The target is the bacterial addiction module toxin RelE.

Target sequence: MPTSYKFLITKRAKQDLDKLPVTIRKRIRDKLQFFIANDEPLHFAEKLKERKEGDYRFRIGAYRIVVIVEEKIIYIVRVQHRREVYRK

Starting binder sequence: MKKAKQTINPTKDFGNVEVKLENVKDPKTALYLVADAGKLVDRMVDEPEEKKPQVLKMGRKLLKKLKEKLPKQAELVDSYLQDLEDLENE

This is the structural model for those sequences.
Amino acid sequence: MPTSYKFLITKRAKQDLDKLPVTIRKRIRDKLQFFIANDEPLHFAEKLKERKEGDYRFRIGAYRIVVIVEEKIIYIVRVQHRREVYRK
Amino acid sequence: MKKAKQTINPTKDFGNVEVKLENVKDPKTALYLVADAGKLVDRMVDEPEEKKPQVLKMGRKLLKKLKEKLPKQAELVDSYLQDLEDLENE
Repeated sequence: MPTSYKFLITKRAKQDLDKLPVTIRKRIRDKLQFFIANDEPLHFAEKLKERKEGDYRFRIGAYRIVVIVEEKIIYIVRVQHRREVYRK
Repeated sequence: MKKAKQTINPTKDFGNVEVKLENVKDPKTALYLVADAGKLVDRMVDEPEEKKPQVLKMGRKLLKKLKEKLPKQAELVDSYLQDLEDLENE
């Protein structure tokens, strides 16, 4: 294992991903795999200061991947288009 | 002198990346500088609509400069350039 971090995905985030076109899902998966292969995968994310849904957010194109981090596990909790974030 | 809330200054923040670029000496530092540039652009797309075209133009210019100066990081830079194109076409 090149890093000690791993991603896990919640049921809700899986549903979010399943709604996306196959090409977008592949692009997100490929980028997340690249991030986790590095020593500091959270360097590619922005820490959320006042957030109710997560600790960090990755940005992949027009999509936002909200995560919660506990020790070395990065839980993907939401995957949303950037315009959908403002609808809430 | 306290700041309750600070907005991002695209001109200053992109300039800071360019200054750091002049001093990059190793591949890991280059990798994370490119990541910083990508995150900076992503934060700036939340700027007011009237400023968004300028921010996207500045981000693209910076990313192209990073690709030119850091060819070993070109794949990551291209990934962020694609992100900018997606944002611009929305």

No binder described here has been made or tested; all structures and binding effects are predictions.

The first step combines p.Leu31Ile in binder helix 2 with p.Glu68Lys in helix 3, and predicted affinity rises. Leu31 lies against target Phe34 and Phe44, whereas the β-branched isoleucine keeps only Phe44. Position 68 has no lasting target contact with either charge. These contacts do not explain the gain, and neither edit can be credited alone. Both enter the current lead.

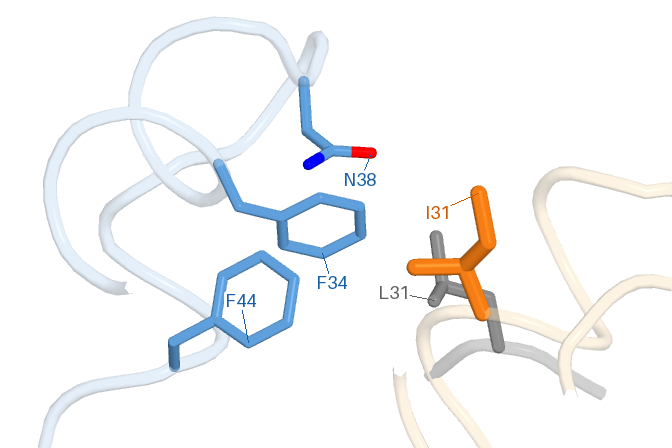
The p.Leu31Ile site with target Phe34, Asn38 and Phe44; the old side chain is gray, the new one orange and the target's residues blue. Only one of the repeated predictions is pictured each time, with dashes for its possible hydrogen bonds; the text goes by what most predictions agree on, which may be fewer bonds.

Next come p.Tyr32Lys and p.Arg43Glu, both in helix 2, and the variant is predicted to bind far more weakly. Tyr32 rests on target Glu40, His43 and Phe44 and hydrogen-bonds to the Glu40 backbone; lysine retains only the packing on His43. Position 43 merely grazes the target before and after. Losing the broad aromatic surface is a plausible cause, though the charge reversal may contribute.

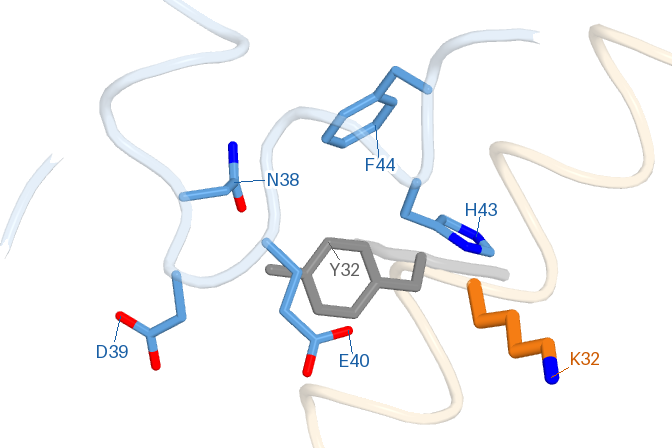
The p.Tyr32Lys edit beside target Glu40, His43 and Phe44.

The edit p.Ala35Val, in helix 2, is computed to be unfavorable. Both side chains touch target Phe44, but with valine present, binder Tyr32 loses its contacts with target Glu40 and its hydrogen bond to His43. The extra methyl groups probably crowd a close fit.

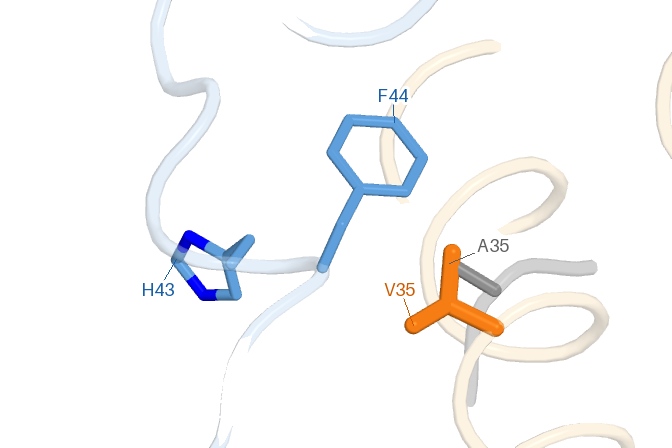
The p.Ala35Val edit with target His43 and Phe44.

With p.Lys28Arg in helix 2 and p.Leu87Phe in helix 4, predicted affinity falls. Lys28 forms a salt bridge with target Asp39 that arginine fails to keep, despite its equal charge. Phe87 covers the same target residues as leucine, Gly61 and Ala62. Either the lost ion pair or the bulkier ring could be responsible.

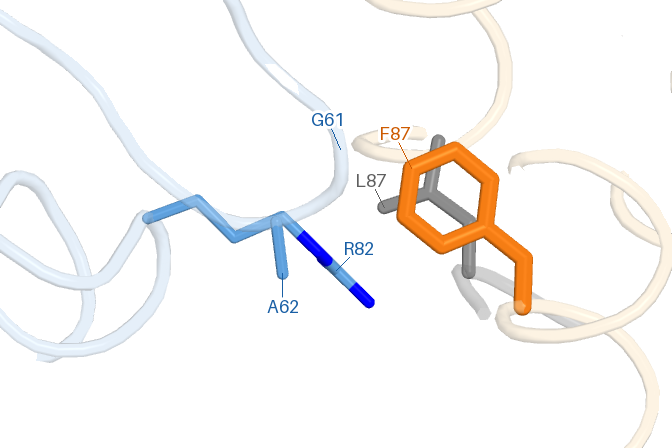
The p.Leu87Phe edit near target Gly61, Ala62 and Arg82.

The step to p.Asp42Gln, in helix 2, is expected to give a stronger binder. Asp42 packs against target Arg59 and hydrogen-bonds to it through its own main chain. Glutamine keeps the packing and bonds to the backbone of Arg59 instead, while binder Asp86 and Leu87 gain contacts with target Gly61 and Arg82, respectively. A longer, neutral side chain that can donate hydrogen bonds seems to suit this strand edge. The edit joins the current lead.

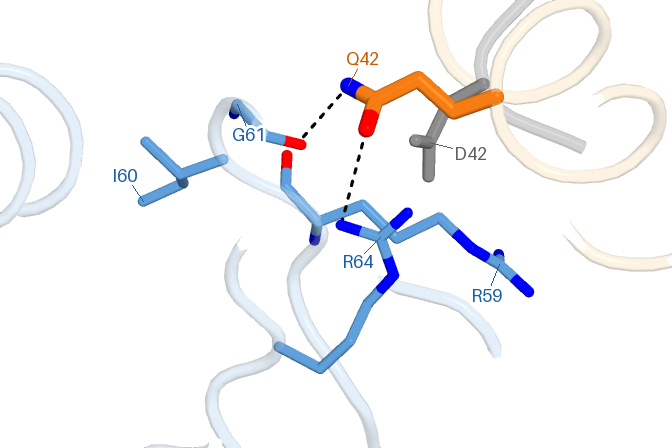
The p.Asp42Gln edit with target Arg59, Ile60, Gly61 and Arg64.

After p.Pro27Asp in helix 2, predicted affinity is essentially unchanged. Neither residue makes a sustained contact with the target, so the new charge has no evident partner. Proline stays.

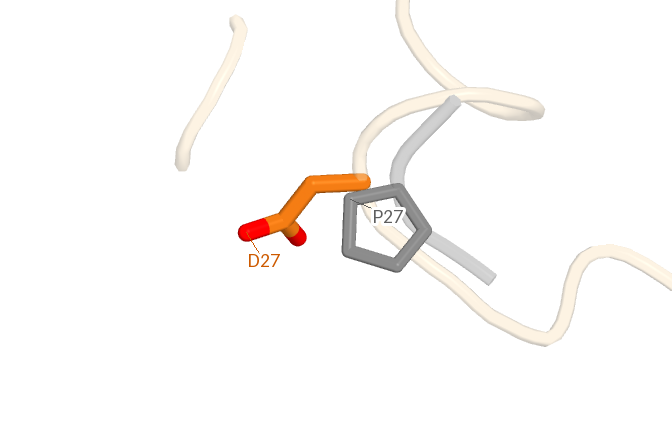
The p.Pro27Asp edit, with no target residue close enough to draw.

In helix 4, p.Asp83Tyr is computed to be strongly unfavorable. Asp83 pairs with target Lys31, lies against Ile60 and Gly61, and hydrogen-bonds to the Gly61 backbone. Tyrosine keeps only the Gly61 packing and adds a hydrogen bond to target Arg64, while binder Gln42 loses its bond to target Arg59. The long, rigid ring may fit poorly and disturb the neighboring contacts.

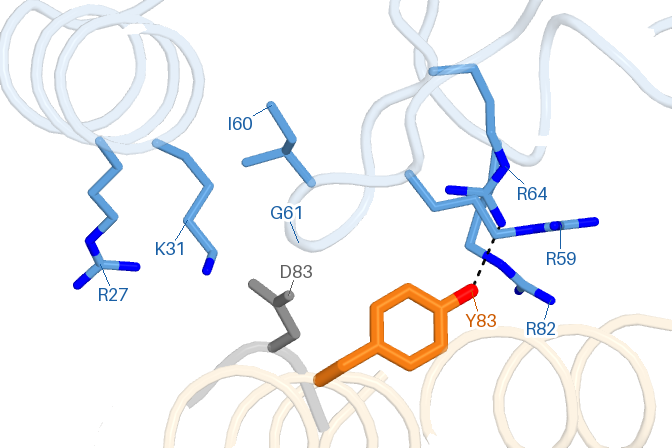
The p.Asp83Tyr edit among target Lys31, Ile60, Gly61 and Arg64.

A variant carrying p.Lys28Arg and p.Arg43Trp is inferior by the score. Arg28 only brushes target Asp39, so the salt bridge is again missing, while tryptophan leans on target Arg59 as Arg43 does. Two setbacks sharing the same lost ion pair suggest a preference for lysine at 28, although that edit is never made alone.

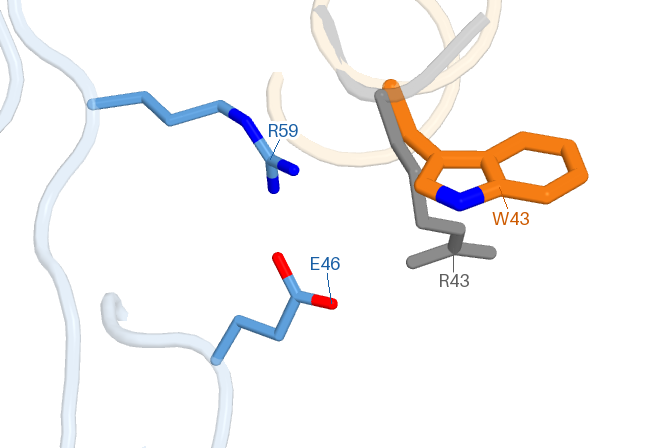
The p.Arg43Trp edit with target Glu46 and Arg59.

The next step joins p.Asp86Gly in helix 4 to p.Glu90Lys at the binder's C-terminus, and predicted affinity falls sharply. Asp86 forms a salt bridge with target Arg27; Glu90 pairs with target Arg82 and Arg83 and hydrogen-bonds to His81. The replacements hardly reach the target. Removing two acids and adding a positive charge probably mismatches this basic surface, and glycine may also loosen the helix.

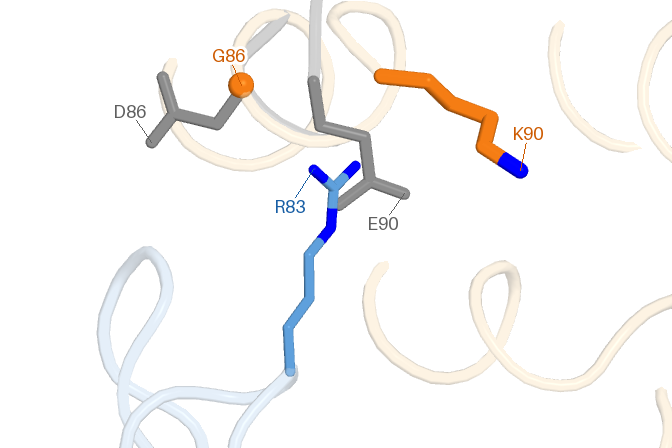
The p.Glu90Lys and p.Asp86Gly edits near target Arg83, with the old binder laid onto the new pose.

With p.Pro48Arg, in the loop after helix 2, the design is predicted to bind more tightly. Neither residue holds a steady target contact. Elsewhere, binder Glu47 approaches the like-charged target Glu46, and binder Glu90 loses its bond to target His81, so the contacts offer no explanation. Removing proline may relax the loop. Arg48 is carried into the current lead.

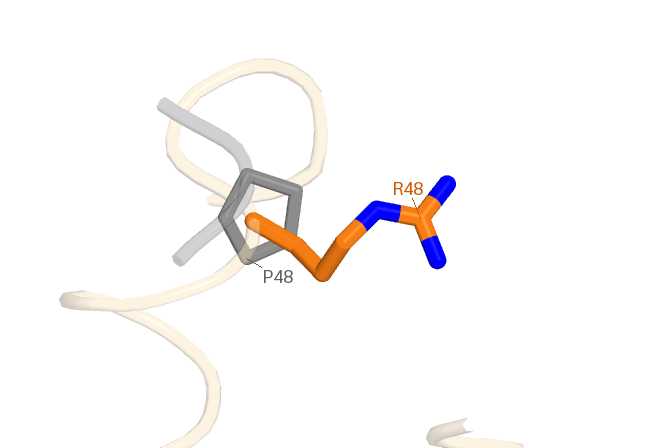
The p.Pro48Arg edit, with no target residue near enough to show.

Pairing p.Tyr32Lys with p.Tyr80Met in helix 4 is expected to yield a weaker binder. In the current lead, Tyr32 bonds to the backbones of target Asp39 and Glu40 and packs on Glu40, His43 and Phe44; lysine touches only His43. Methionine settles against target Phe44, which Tyr80 only skims. Binder Lys28, Ile31 and Asp36 also lose contacts, suggesting that the new packing cannot offset a loosened helix 2 interface.

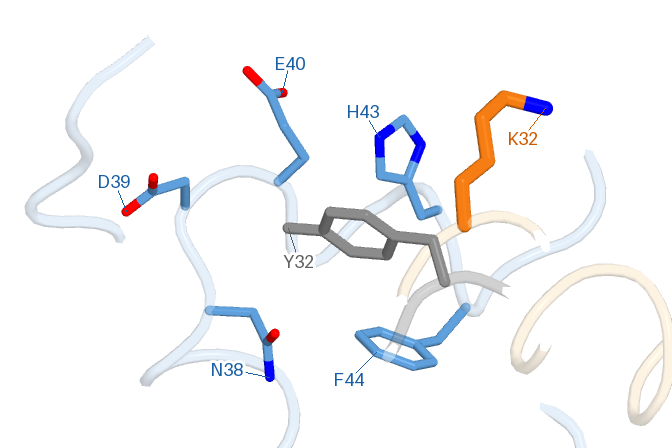
The p.Tyr32Lys edit facing target Asp39, Glu40, His43 and Phe44.

Together, p.Lys39Glu and p.Asp46Asn in helix 2 are computed to be highly unfavorable. Lys39 hydrogen-bonds to the backbones of target His43 and Ala45; glutamate, which cannot donate such bonds, pairs with target Arg59 instead. Asp46 forms salt bridges with target Arg59, Arg64 and Arg82 and bonds to Tyr86, whereas neutral asparagine keeps just a hydrogen bond to Arg82. Either loss could be costly.

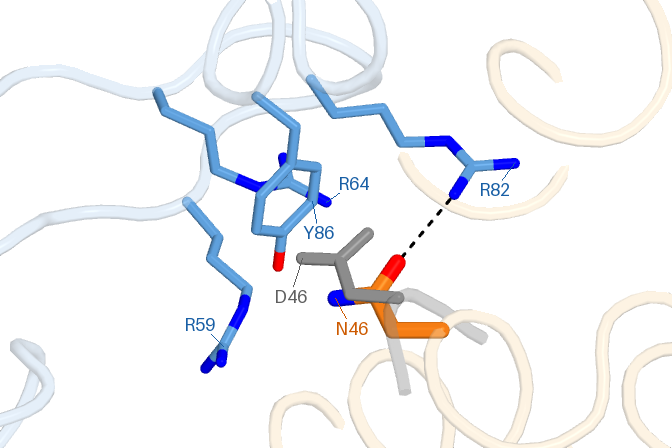
The p.Asp46Asn edit among target Arg59, Arg64, Arg82 and Tyr86.

When p.Tyr32Lys is combined with p.Tyr80Leu, the design is predicted to bind more weakly. Lys32 again retains only target His43, and binder Asp36 loses its hydrogen bond to that residue. Leu80 scarcely touches target Lys31, apparently offering little compensation.

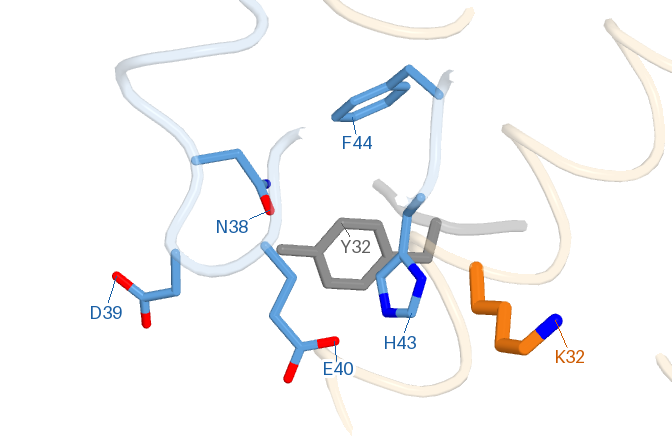
The p.Tyr32Lys edit shown with target Glu40, His43 and Phe44.

The combination of p.Tyr32Lys and p.Asp86Glu is about level with the current lead by the score. Lys32 gives up the tyrosine's contacts with target Asp39, Glu40 and Phe44, but packs on His43 and bonds to it through its main chain. Glu86 trades the salt bridge with target Arg27 for packing and a backbone hydrogen bond at Ala62. The longer acid may offset a loss at 32, but the effects cannot be separated. Neither edit is kept.

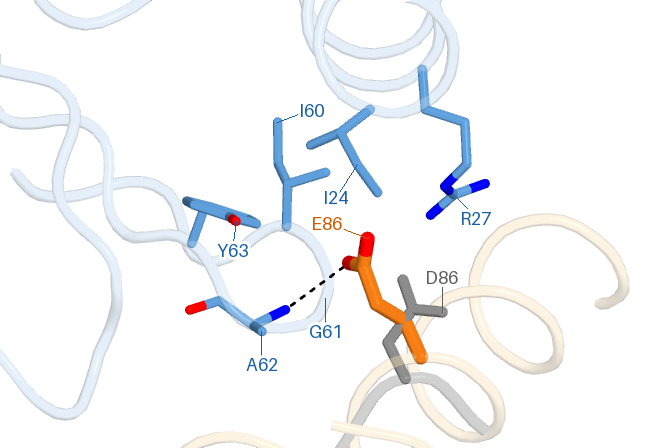
The p.Asp86Glu edit near target Arg27, Gly61 and Ala62.

With p.Tyr32Lys and the reversion p.Gln42Asp, predicted affinity falls steeply. Lys32 now forms a salt bridge with target Glu40 and still contacts His43, but not Phe44. Position 42 packs on target Arg59 as either residue, while binder Arg43 loses that contact. The result agrees with the earlier preference for glutamine, and the new ion pair does not rescue the variant.

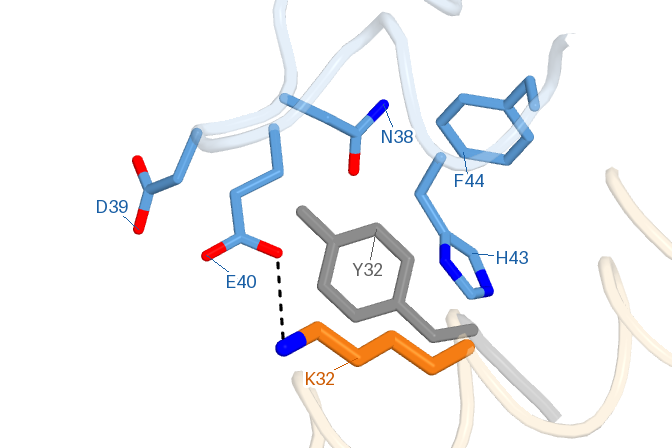
The p.Tyr32Lys edit alongside target Asp39, Glu40, His43 and Phe44.

For p.Asp83Leu, predicted affinity barely moves. Leucine forfeits the salt bridges with target Arg27 and Lys31 and the Gly61 hydrogen bond, yet packs against Arg27, Ile60 and Gly61. Nonpolar contact apparently can substitute for charge here, so tyrosine's earlier penalty more likely reflects size or shape. Aspartate is retained.

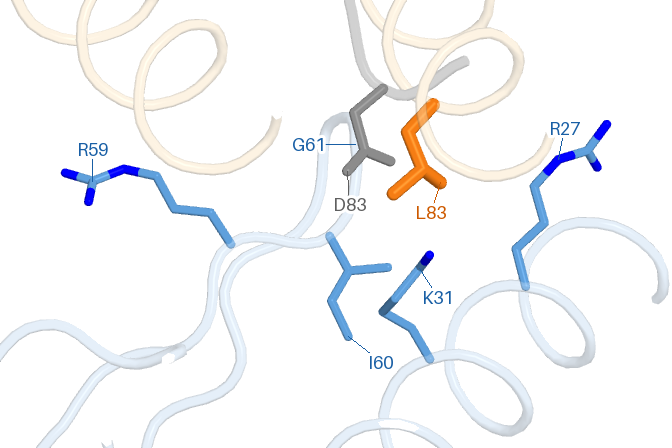
The p.Asp83Leu edit with target Arg27, Lys31, Ile60 and Gly61.

The best design overall carries p.Leu31Ile, p.Asp42Gln, p.Pro48Arg and p.Glu68Lys. It is predicted to bind far more tightly than the starting binder, with a confidently modelled interface.

Final binder sequence: MKKAKQTINPTKDFGNVEVKLENVKDPKTAIYLVADAGKLVQRMVDEREEKKPQVLKMGRKLLKKLKKKLPKQAELVDSYLQDLEDLENE

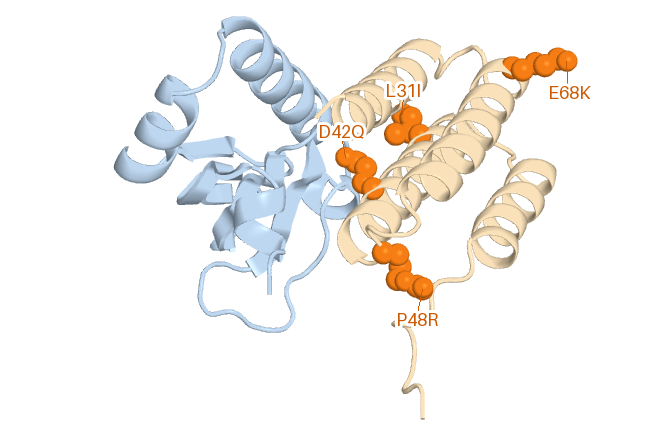
The whole final complex, with the target pale blue, the binder pale orange and the side chains that differ from the start as orange spheres.

The predictions favor a binder that covers this target's aromatic patch and brings acids to its arginines. Around target His43 and Phe44, they favor nonpolar Ile31, aromatic Tyr32 and small Ala35, flanked by Lys28 for target Asp39 and Lys39 for the exposed backbone. Against target Arg59, glutamine at 42 is preferred to aspartate. Binder Asp46 meets the cluster of target Arg59, Arg64 and Arg82, while acids at 86 and 90 complement the basic surface around target Arg27 and Arg82. Position 83 accepts aspartate or leucine, and arginine outperforms proline at 48 without steadily touching the target. The clearest changes to avoid are valine at 35 and tyrosine at 83. On evidence from paired edits only, the predictions also discourage arginine at 28, lysine at 32, an acid at 39, and loss of the acids at 46, 86 and 90.